User: The target is a response regulatory domain-containing protein from Chloroflexota.

Target sequence: MRHMDDLNPVVLYVEDDPMSREVMNLLLTRRMKLSHVYIWDDNADFANRLASLPHKPDIIFLDIHMEPLDGFAMLDILRGDPAYAKIPVVALTASVMNEEVTLLRTKGFDGALAKPVDQRNFADILRRLLNGEQVWRIT

Starting nanobody, numbered sequentially along the chain: DVQLVESGGGVVQPGGSLRLSCVASGYSVSRFAMGWYRQAPGKEREKVAHISIEGKTEYADSAKGRFTISRDESKNTVYLQMNSLRPEDTAAYYCRALLTRDIDFYWGQGTLVTVSS

Backbone model:
């Protein structure tokens, strides 16, 4: 099992709330010191923007309540493209309803995290997801 | 202890202007990313405006061109200047702060804005 000190994953995060983006930026770049962090504020032209990234993501975090594409629509695009189909995709949600969690599992997300993200555990959660574990932290 | 206190809400006619203030205590406003959110009756709370710790601003589409967020360090205050107000802007307005060192969030108690003739 690799420690985060040995990992420099490419992370993509798609989120329209600026304060949520700022938290993830602080966690990923300042605390975890990751070199390749992409944080998008919209998902217009999502497929073309993915293809234009300088580095292919190792893991993708999606806010599921976005426009014009919700998180499920973005997941469908990812799963339909062989270049991205096996990348771990994790939902971020403020909602904790049982029906939403069931849908996230059924649609093929690799995990879900409640917002706000717990900064104390996030490095461990990221490591586990990169190692192929599913993580469901919706509290 | 961080506290955020909003003021400046009130009743105004369509086309009017209001300036909301959010006074911070505990830390300098330069230590926070700051935002304004609003919640109309029966609706979810939504983003209105944001200013990063570096001073970069961002606005909801509904606010662009009409609202301006700014920071005044000498008064430890963040402002939302609201011009060309519409009935749709009627809501409780909340100041939100992110203390970036500790990644801690704070909300104010809100100030009510009513736009009606």
């Amino acid at each position: 099992m690799r420690h985060m000190d040995d990992l420099n994953p490419v992370v993509l995060y798609v989120e329209d709330d600026p304060m949520s983006r700022e938290v993830m930026n602080l966690l990923l770049t300042r605390r975890m010191k990751l070199s390749h962090v992409y944080i998008w504020d919209d998902n217009a032209d999502f497929a073309n923007r993915l293809a234009s990234l300088p580095h292919k993501p190792d893991i993708i975090f999606l806010d599921i309540h976005m426009e014009p594409l919700d998180g499920f629509a973005m997941l469908d695009i990812l799963r339909g493209d062989p270049a991205y189909a096996k990348i771990p995709v994790v939902a971020l949600t403020a909602s904790v309803m049982n029906e939403e969690v069931t849908l996230l599992r059924t649609k093929g997300f690799d995990g879900a995290l409640a917002k706000p993200v717990d900064q104390r555990n996030f490095a461990d959660i990221l490591r586990r997801l990169l190692n192929g574990e599913q993580v469901w932290r919706i509290t | 202890d961080v506290q955020l206190v909003e003021s400046g809400g009130g009743v105004v006619q369509p086309g009017g202007s209001l300036r909301l203030s959010c006074v911070a205590s505990g830390y300098s406003v330069s230590r926070f990313a700051m935002g304004w959110y609003r919640q109309a009756p029966g609706k979810e709370r939504e983003k209105v405006a944001h200013i990063s710790i570096e001073g970069k601003t961002e606005y909801a589409d509904s606010a662009k061109g009409r609202f301006t967020i700014s920071r005044d360090e000498s008064k430890n205050t963040v402002y939302l200047q609201m011009n060309s107000l519409r009935p749709e802007d009627t809501a409780a307005y909340y100041c939100r702060a992110l203390l970036t060192r500790d990644i801690d969030f704070y909300w104010g108690q809100g100030t009510l804005v009513t736009v009606s003739s």

Advisor: All structures and binding outcomes here come from computation, not from measurement.

User: Predict the consequence of A33K in the binder for target engagement.

Advisor: Much weaker engagement is predicted. A33 in CDR1 only grazes the target's M19 and E22, and with lysine there the binder has no reliable placement. A long side chain may not fit, even with an opposite charge nearby. The starting design remains the running best.

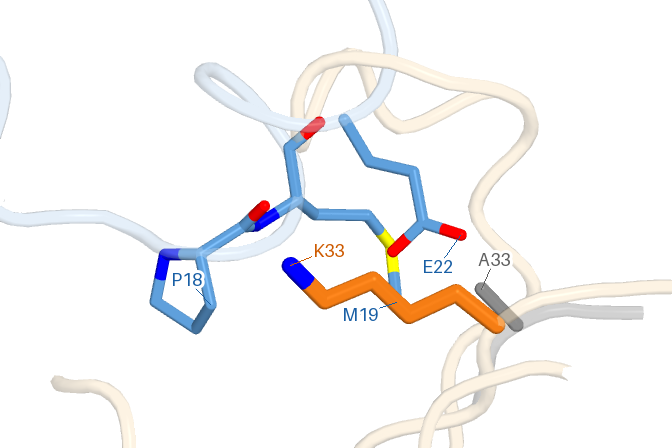
A33K laid onto the earlier pose near target P18, M19 and E22, with the old side chain gray, the new one orange and target residues blue. In every panel, a dashed line is a polar contact in that particular model; the text follows the consensus of the predictions, so the two can differ.

User: Which direction does the affinity for the target move with T100N?

Advisor: Predicted affinity moves sharply downward. T100 in CDR3 rests against target L26, whereas the asparagine design yields no trustworthy complex. The more polar amide is probably a poor partner for leucine.

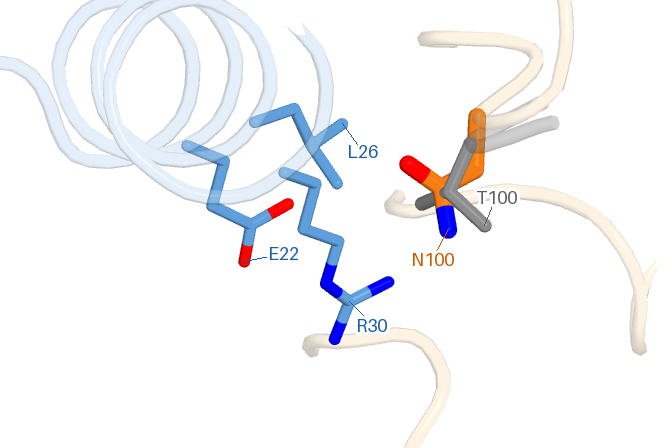
T100N with target E22, L26 and R30.

User: Can R96K with A97V be regarded as beneficial for engagement?

Advisor: No, the pair is predicted to be inconsequential. In CDR3, lysine lies against target M19 as arginine does, and position 97 only brushes it either way. Both long basic side chains presumably offer methionine a similar surface.

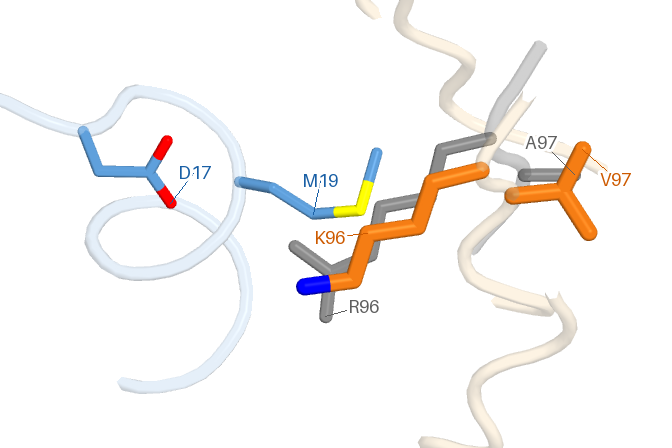
R96K and A97V with target D17 and M19.

User: Does the design with G35D and L98F hold on to the target more tightly?

Advisor: Seemingly not; its modelled grip loosens greatly. G35 in CDR1 sits just within reach of target M19, while L98 in CDR3 nestles against M19, E22 and V23. The new design finds no convincing pose. Charge or crowding near the methionine could be responsible, but neither substitution can be singled out.

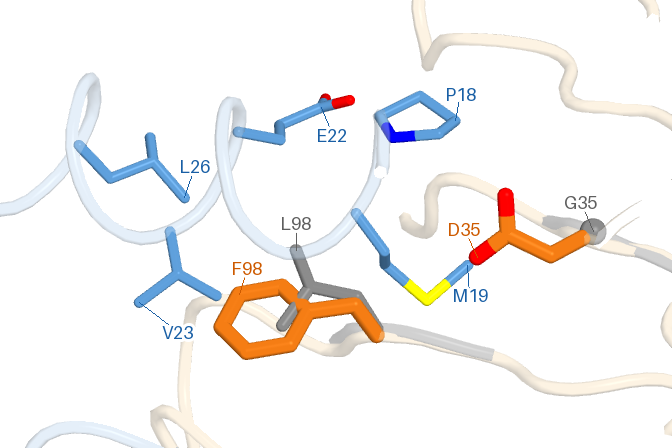
G35D and L98F laid onto the earlier pose, with target P18, M19, E22, V23 and L26.

User: Suppose L98I is introduced. What happens to binding?

Advisor: It is expected to weaken severely. Leucine's fit against target M19, E22 and V23 gives way to an uncertain placement of the binder. Isoleucine is the same size but branches nearer the backbone, so shape appears to matter here.

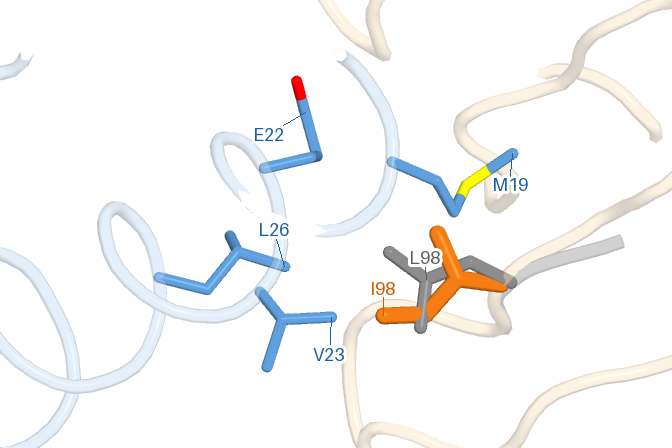
L98I with target M19, E22, V23 and L26.

User: Predict the consequence of A33S and T100V for engagement.

Advisor: Much stronger engagement is predicted, and this becomes the running best. S33 forms a hydrogen bond to target E22 that alanine cannot. V100 keeps the contact with target L26 and adds a backbone hydrogen bond to R30. The backbone of binder R101 switches from target R31 to R30, and binder E54 no longer sits near the like charge of target E22. A small hydroxyl plausibly suits the glutamate, and a nonpolar counterpart of threonine the leucine, but their shares cannot be separated.

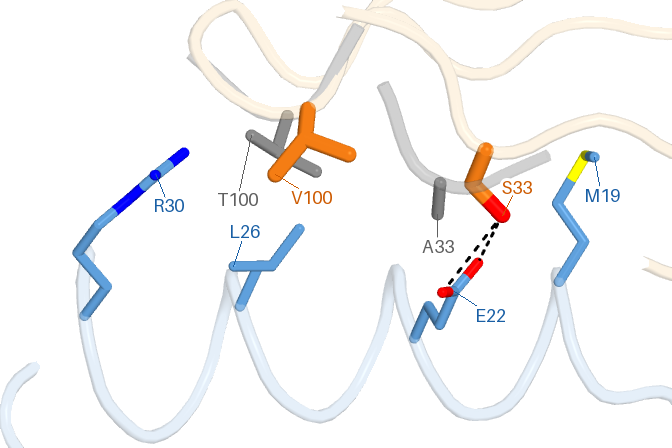
A33S and T100V with target M19, E22, L26 and R30.

User: Which way does affinity move when S52K and E58W are added?

Advisor: Steeply downward, by prediction. In CDR2, position 52 hardly reaches target E22 before or after. W58 still leans on target P18 but loses glutamate's salt bridge to R21. Binder K47 also loses its hydrogen bond to the target's D16 backbone. The missing charge pair is a plausible cause, though K52 may contribute.

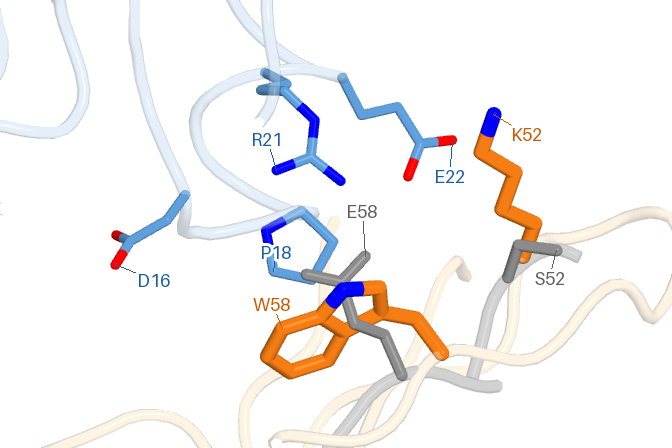
S52K and E58W with target D16, P18, R21 and E22.

User: Can F105L be regarded as beneficial?

Advisor: Yes, it is predicted to be beneficial, and it joins A33S and T100V in the running best. Both side chains at this CDR3 position meet target M19, V23 and P116, so the contacts alone do not explain the gain. The smaller leucine may settle more comfortably into that hydrophobic patch.

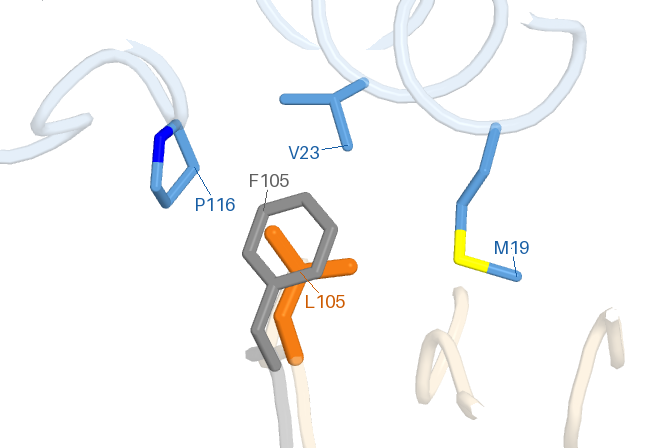
F105L with target M19, V23 and P116.

User: Does the D102E design hold on more tightly?

Advisor: Seemingly not; its computed grip stays similar, so D102 stays. This CDR3 residue bonds to target Q119 through its backbone in both designs, which may be why side-chain length matters little. Binder I103 loses contact with target V23 at no evident cost.

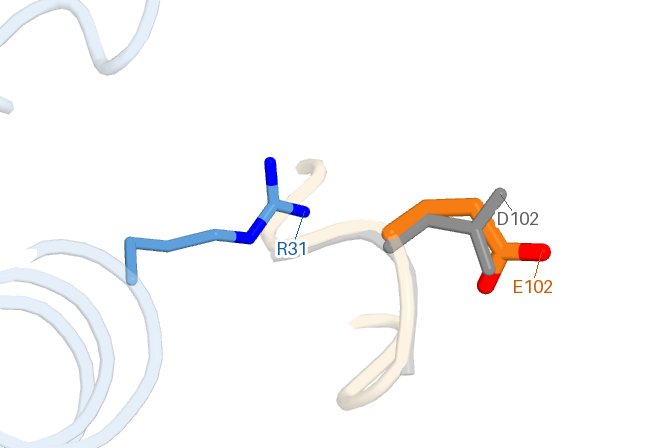
D102E with target R31.

User: Suppose G55L and K56T are introduced. What happens to binding?

Advisor: Little change is expected. Neither CDR2 position makes a lasting contact with the target, before or after. Binder I103 again slips off target V23, and the running best is unchanged.

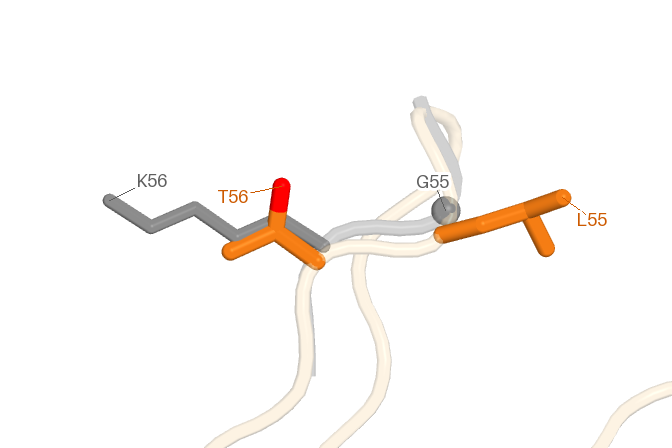
G55L and K56T, with no target residue near enough to draw.

User: Predict the consequence of G35L and L105F for engagement.

Advisor: The prediction is far weaker engagement. L35 presses on target M19, which glycine scarcely reaches, and F105 covers the same target residues as leucine. Binder H50 loses its contact with M19, and binder K47 its hydrogen bond to target D16. Restoring phenylalanine undoes an earlier gain, but the larger drop suggests that bulk at 35 also disturbs its neighbours.

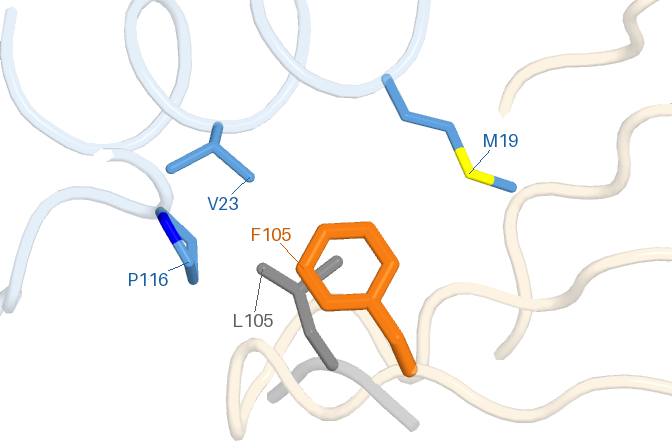
L105F with target M19, V23 and P116.

User: Which direction does affinity move with R101E?

Advisor: Nowhere; predicted affinity stays about level, and R101 is retained. Either residue at this CDR3 position bonds to target R30 through the backbone, which probably explains why even a charge reversal is tolerated.

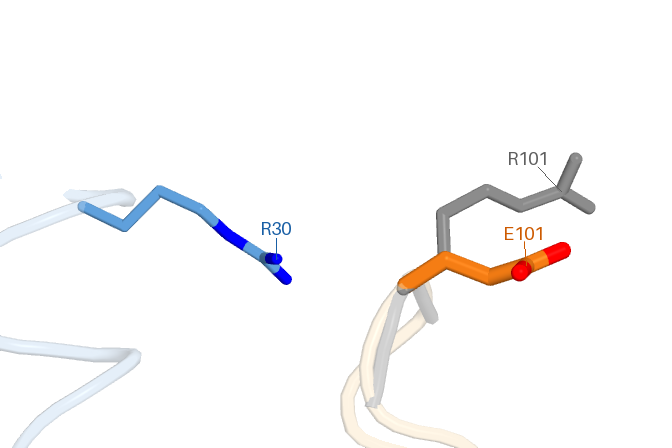
R101E with target R30.

User: Can D104E be considered beneficial for engagement?

Advisor: No, it is inconsequential as modelled. Both acids at this CDR3 position merely skim target Q119, so the extra reach seems to find nothing useful.

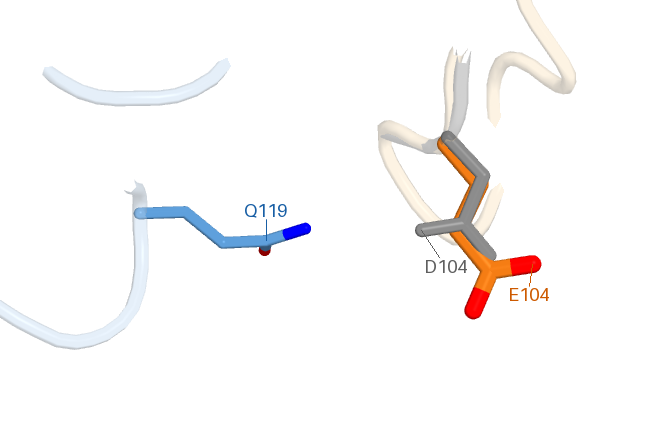
D104E with target Q119.

User: Does the design with S52A and L98F hold the target more tightly?

Advisor: Seemingly not; its predicted grip loosens. Position 52 stays in marginal contact with target E22. F98 keeps leucine's partners on the target, M19, E22 and V23, and reaches L26 too, while binder I103 trades packing against target V23 for Q119. The ring may fit less well despite touching more, though a cost from S52A cannot be excluded.

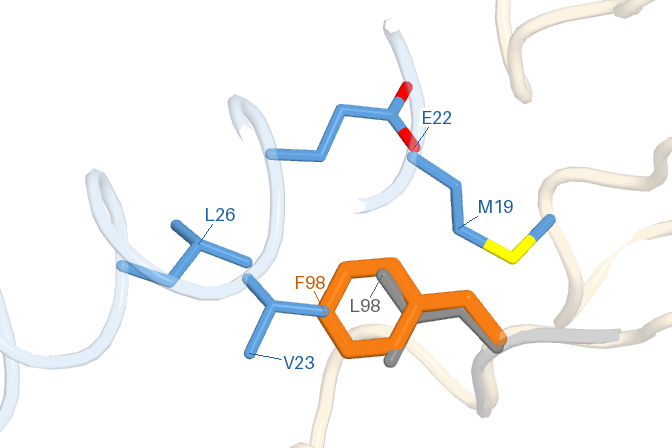
L98F with target M19, E22, V23 and L26.

User: Suppose the binder carries M34V. What happens to its binding?

Advisor: Hardly any change is predicted, so M34 stays. Both residues at this CDR1 position have only a glancing contact with target M19. Binder I103 loses its contact with target V23, apparently harmlessly.

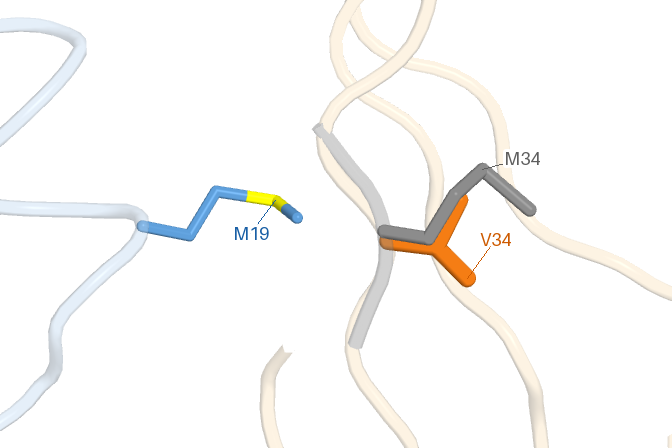
M34V with target M19.

User: Predict the consequence of L105G for target engagement.

Advisor: Far weaker engagement is expected. Glycine removes the side chain that covers target M19, V23 and P116, and no dependable pose emerges. Since leucine and phenylalanine both support a complex, this patch probably needs hydrophobic cover, and glycine may also slacken the loop.

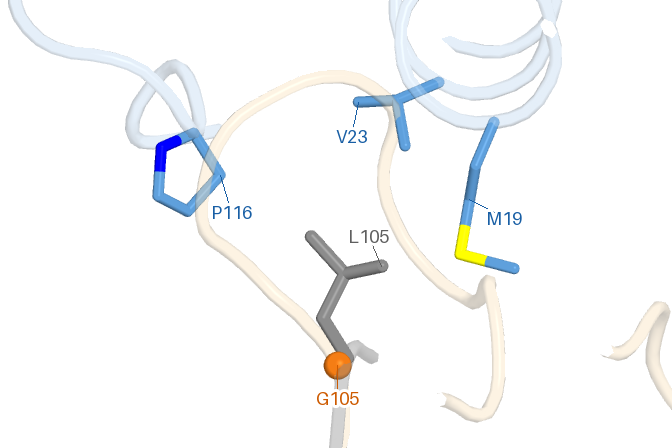
L105G laid onto the earlier pose, with target M19, V23 and P116.

User: Which way does affinity move with S52N and K56T?

Advisor: Computed affinity stays roughly where it is, and neither substitution is kept. Asparagine, like serine, only brushes target E22, and position 56 still has no stable partner on the target. Both seem peripheral to the interface.

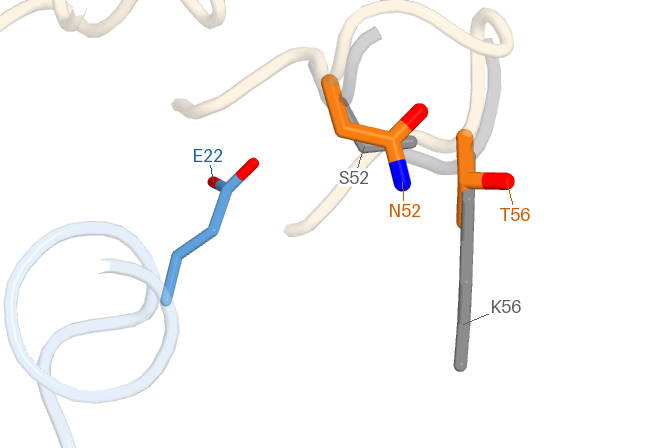
S52N and K56T with target E22.

User: Can H50W be regarded as beneficial for engagement?

Advisor: No, it is predicted to make little difference. H50 in CDR2 lies against target P18 and M19 and hydrogen-bonds to E22. Tryptophan preserves all of this and adds packing against E22. A ring bearing a hydrogen-bond donor appears to serve at either size.

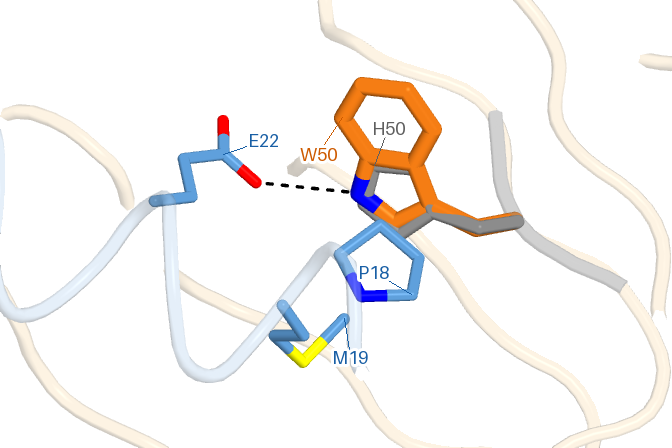
H50W with target P18, M19 and E22.

User: Which design is best overall, and what does this target want from a binder?

Advisor: The best design carries A33S, T100V and F105L. It is predicted to bind far better than the start, with a confidently modelled interface.

Final sequence: DVQLVESGGGVVQPGGSLRLSCVASGYSVSRFSMGWYRQAPGKEREKVAHISIEGKTEYADSAKGRFTISRDESKNTVYLQMNSLRPEDTAAYYCRALLVRDIDLYWGQGTLVTVSS

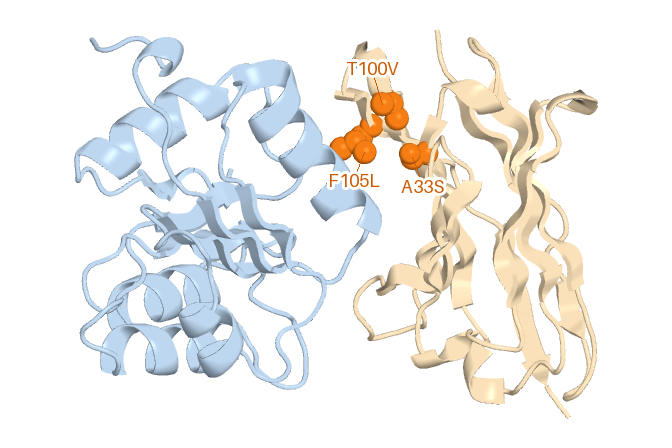
The final complex, with the target pale blue, the binder pale orange and the side chains from A33S, T100V and F105L as orange spheres.

The predictions favor well-fitted aliphatic side chains in CDR3 over the target's hydrophobic helical face. Binder L98 and L105 cover target M19 and V23, with L105 also reaching P116. Binder V100 meets target L26, and binder I103 lies across target V23, L26 and L27. At binder position 96, arginine or lysine serves against target M19.

Around that patch, they favor polar partners. Binder S33 and a hydrogen-bonding ring at 50 engage target E22, and binder E58 pairs with target R21. The binder's framework residues Y37 and K47 bond to target D17 and D16, although neither is varied here. The binder's backbone from 100 to 103 holds target R30 and Q119, and the substitutions tried at 101, 102 and 104 matter little.

The predictions disfavor lysine at binder position 33, isoleucine at 98, asparagine at 100 and glycine at 105. Less certainly, because the evidence comes from paired substitutions, they also argue against bulk or charge at 35, phenylalanine at 98 and giving up the E58 salt bridge.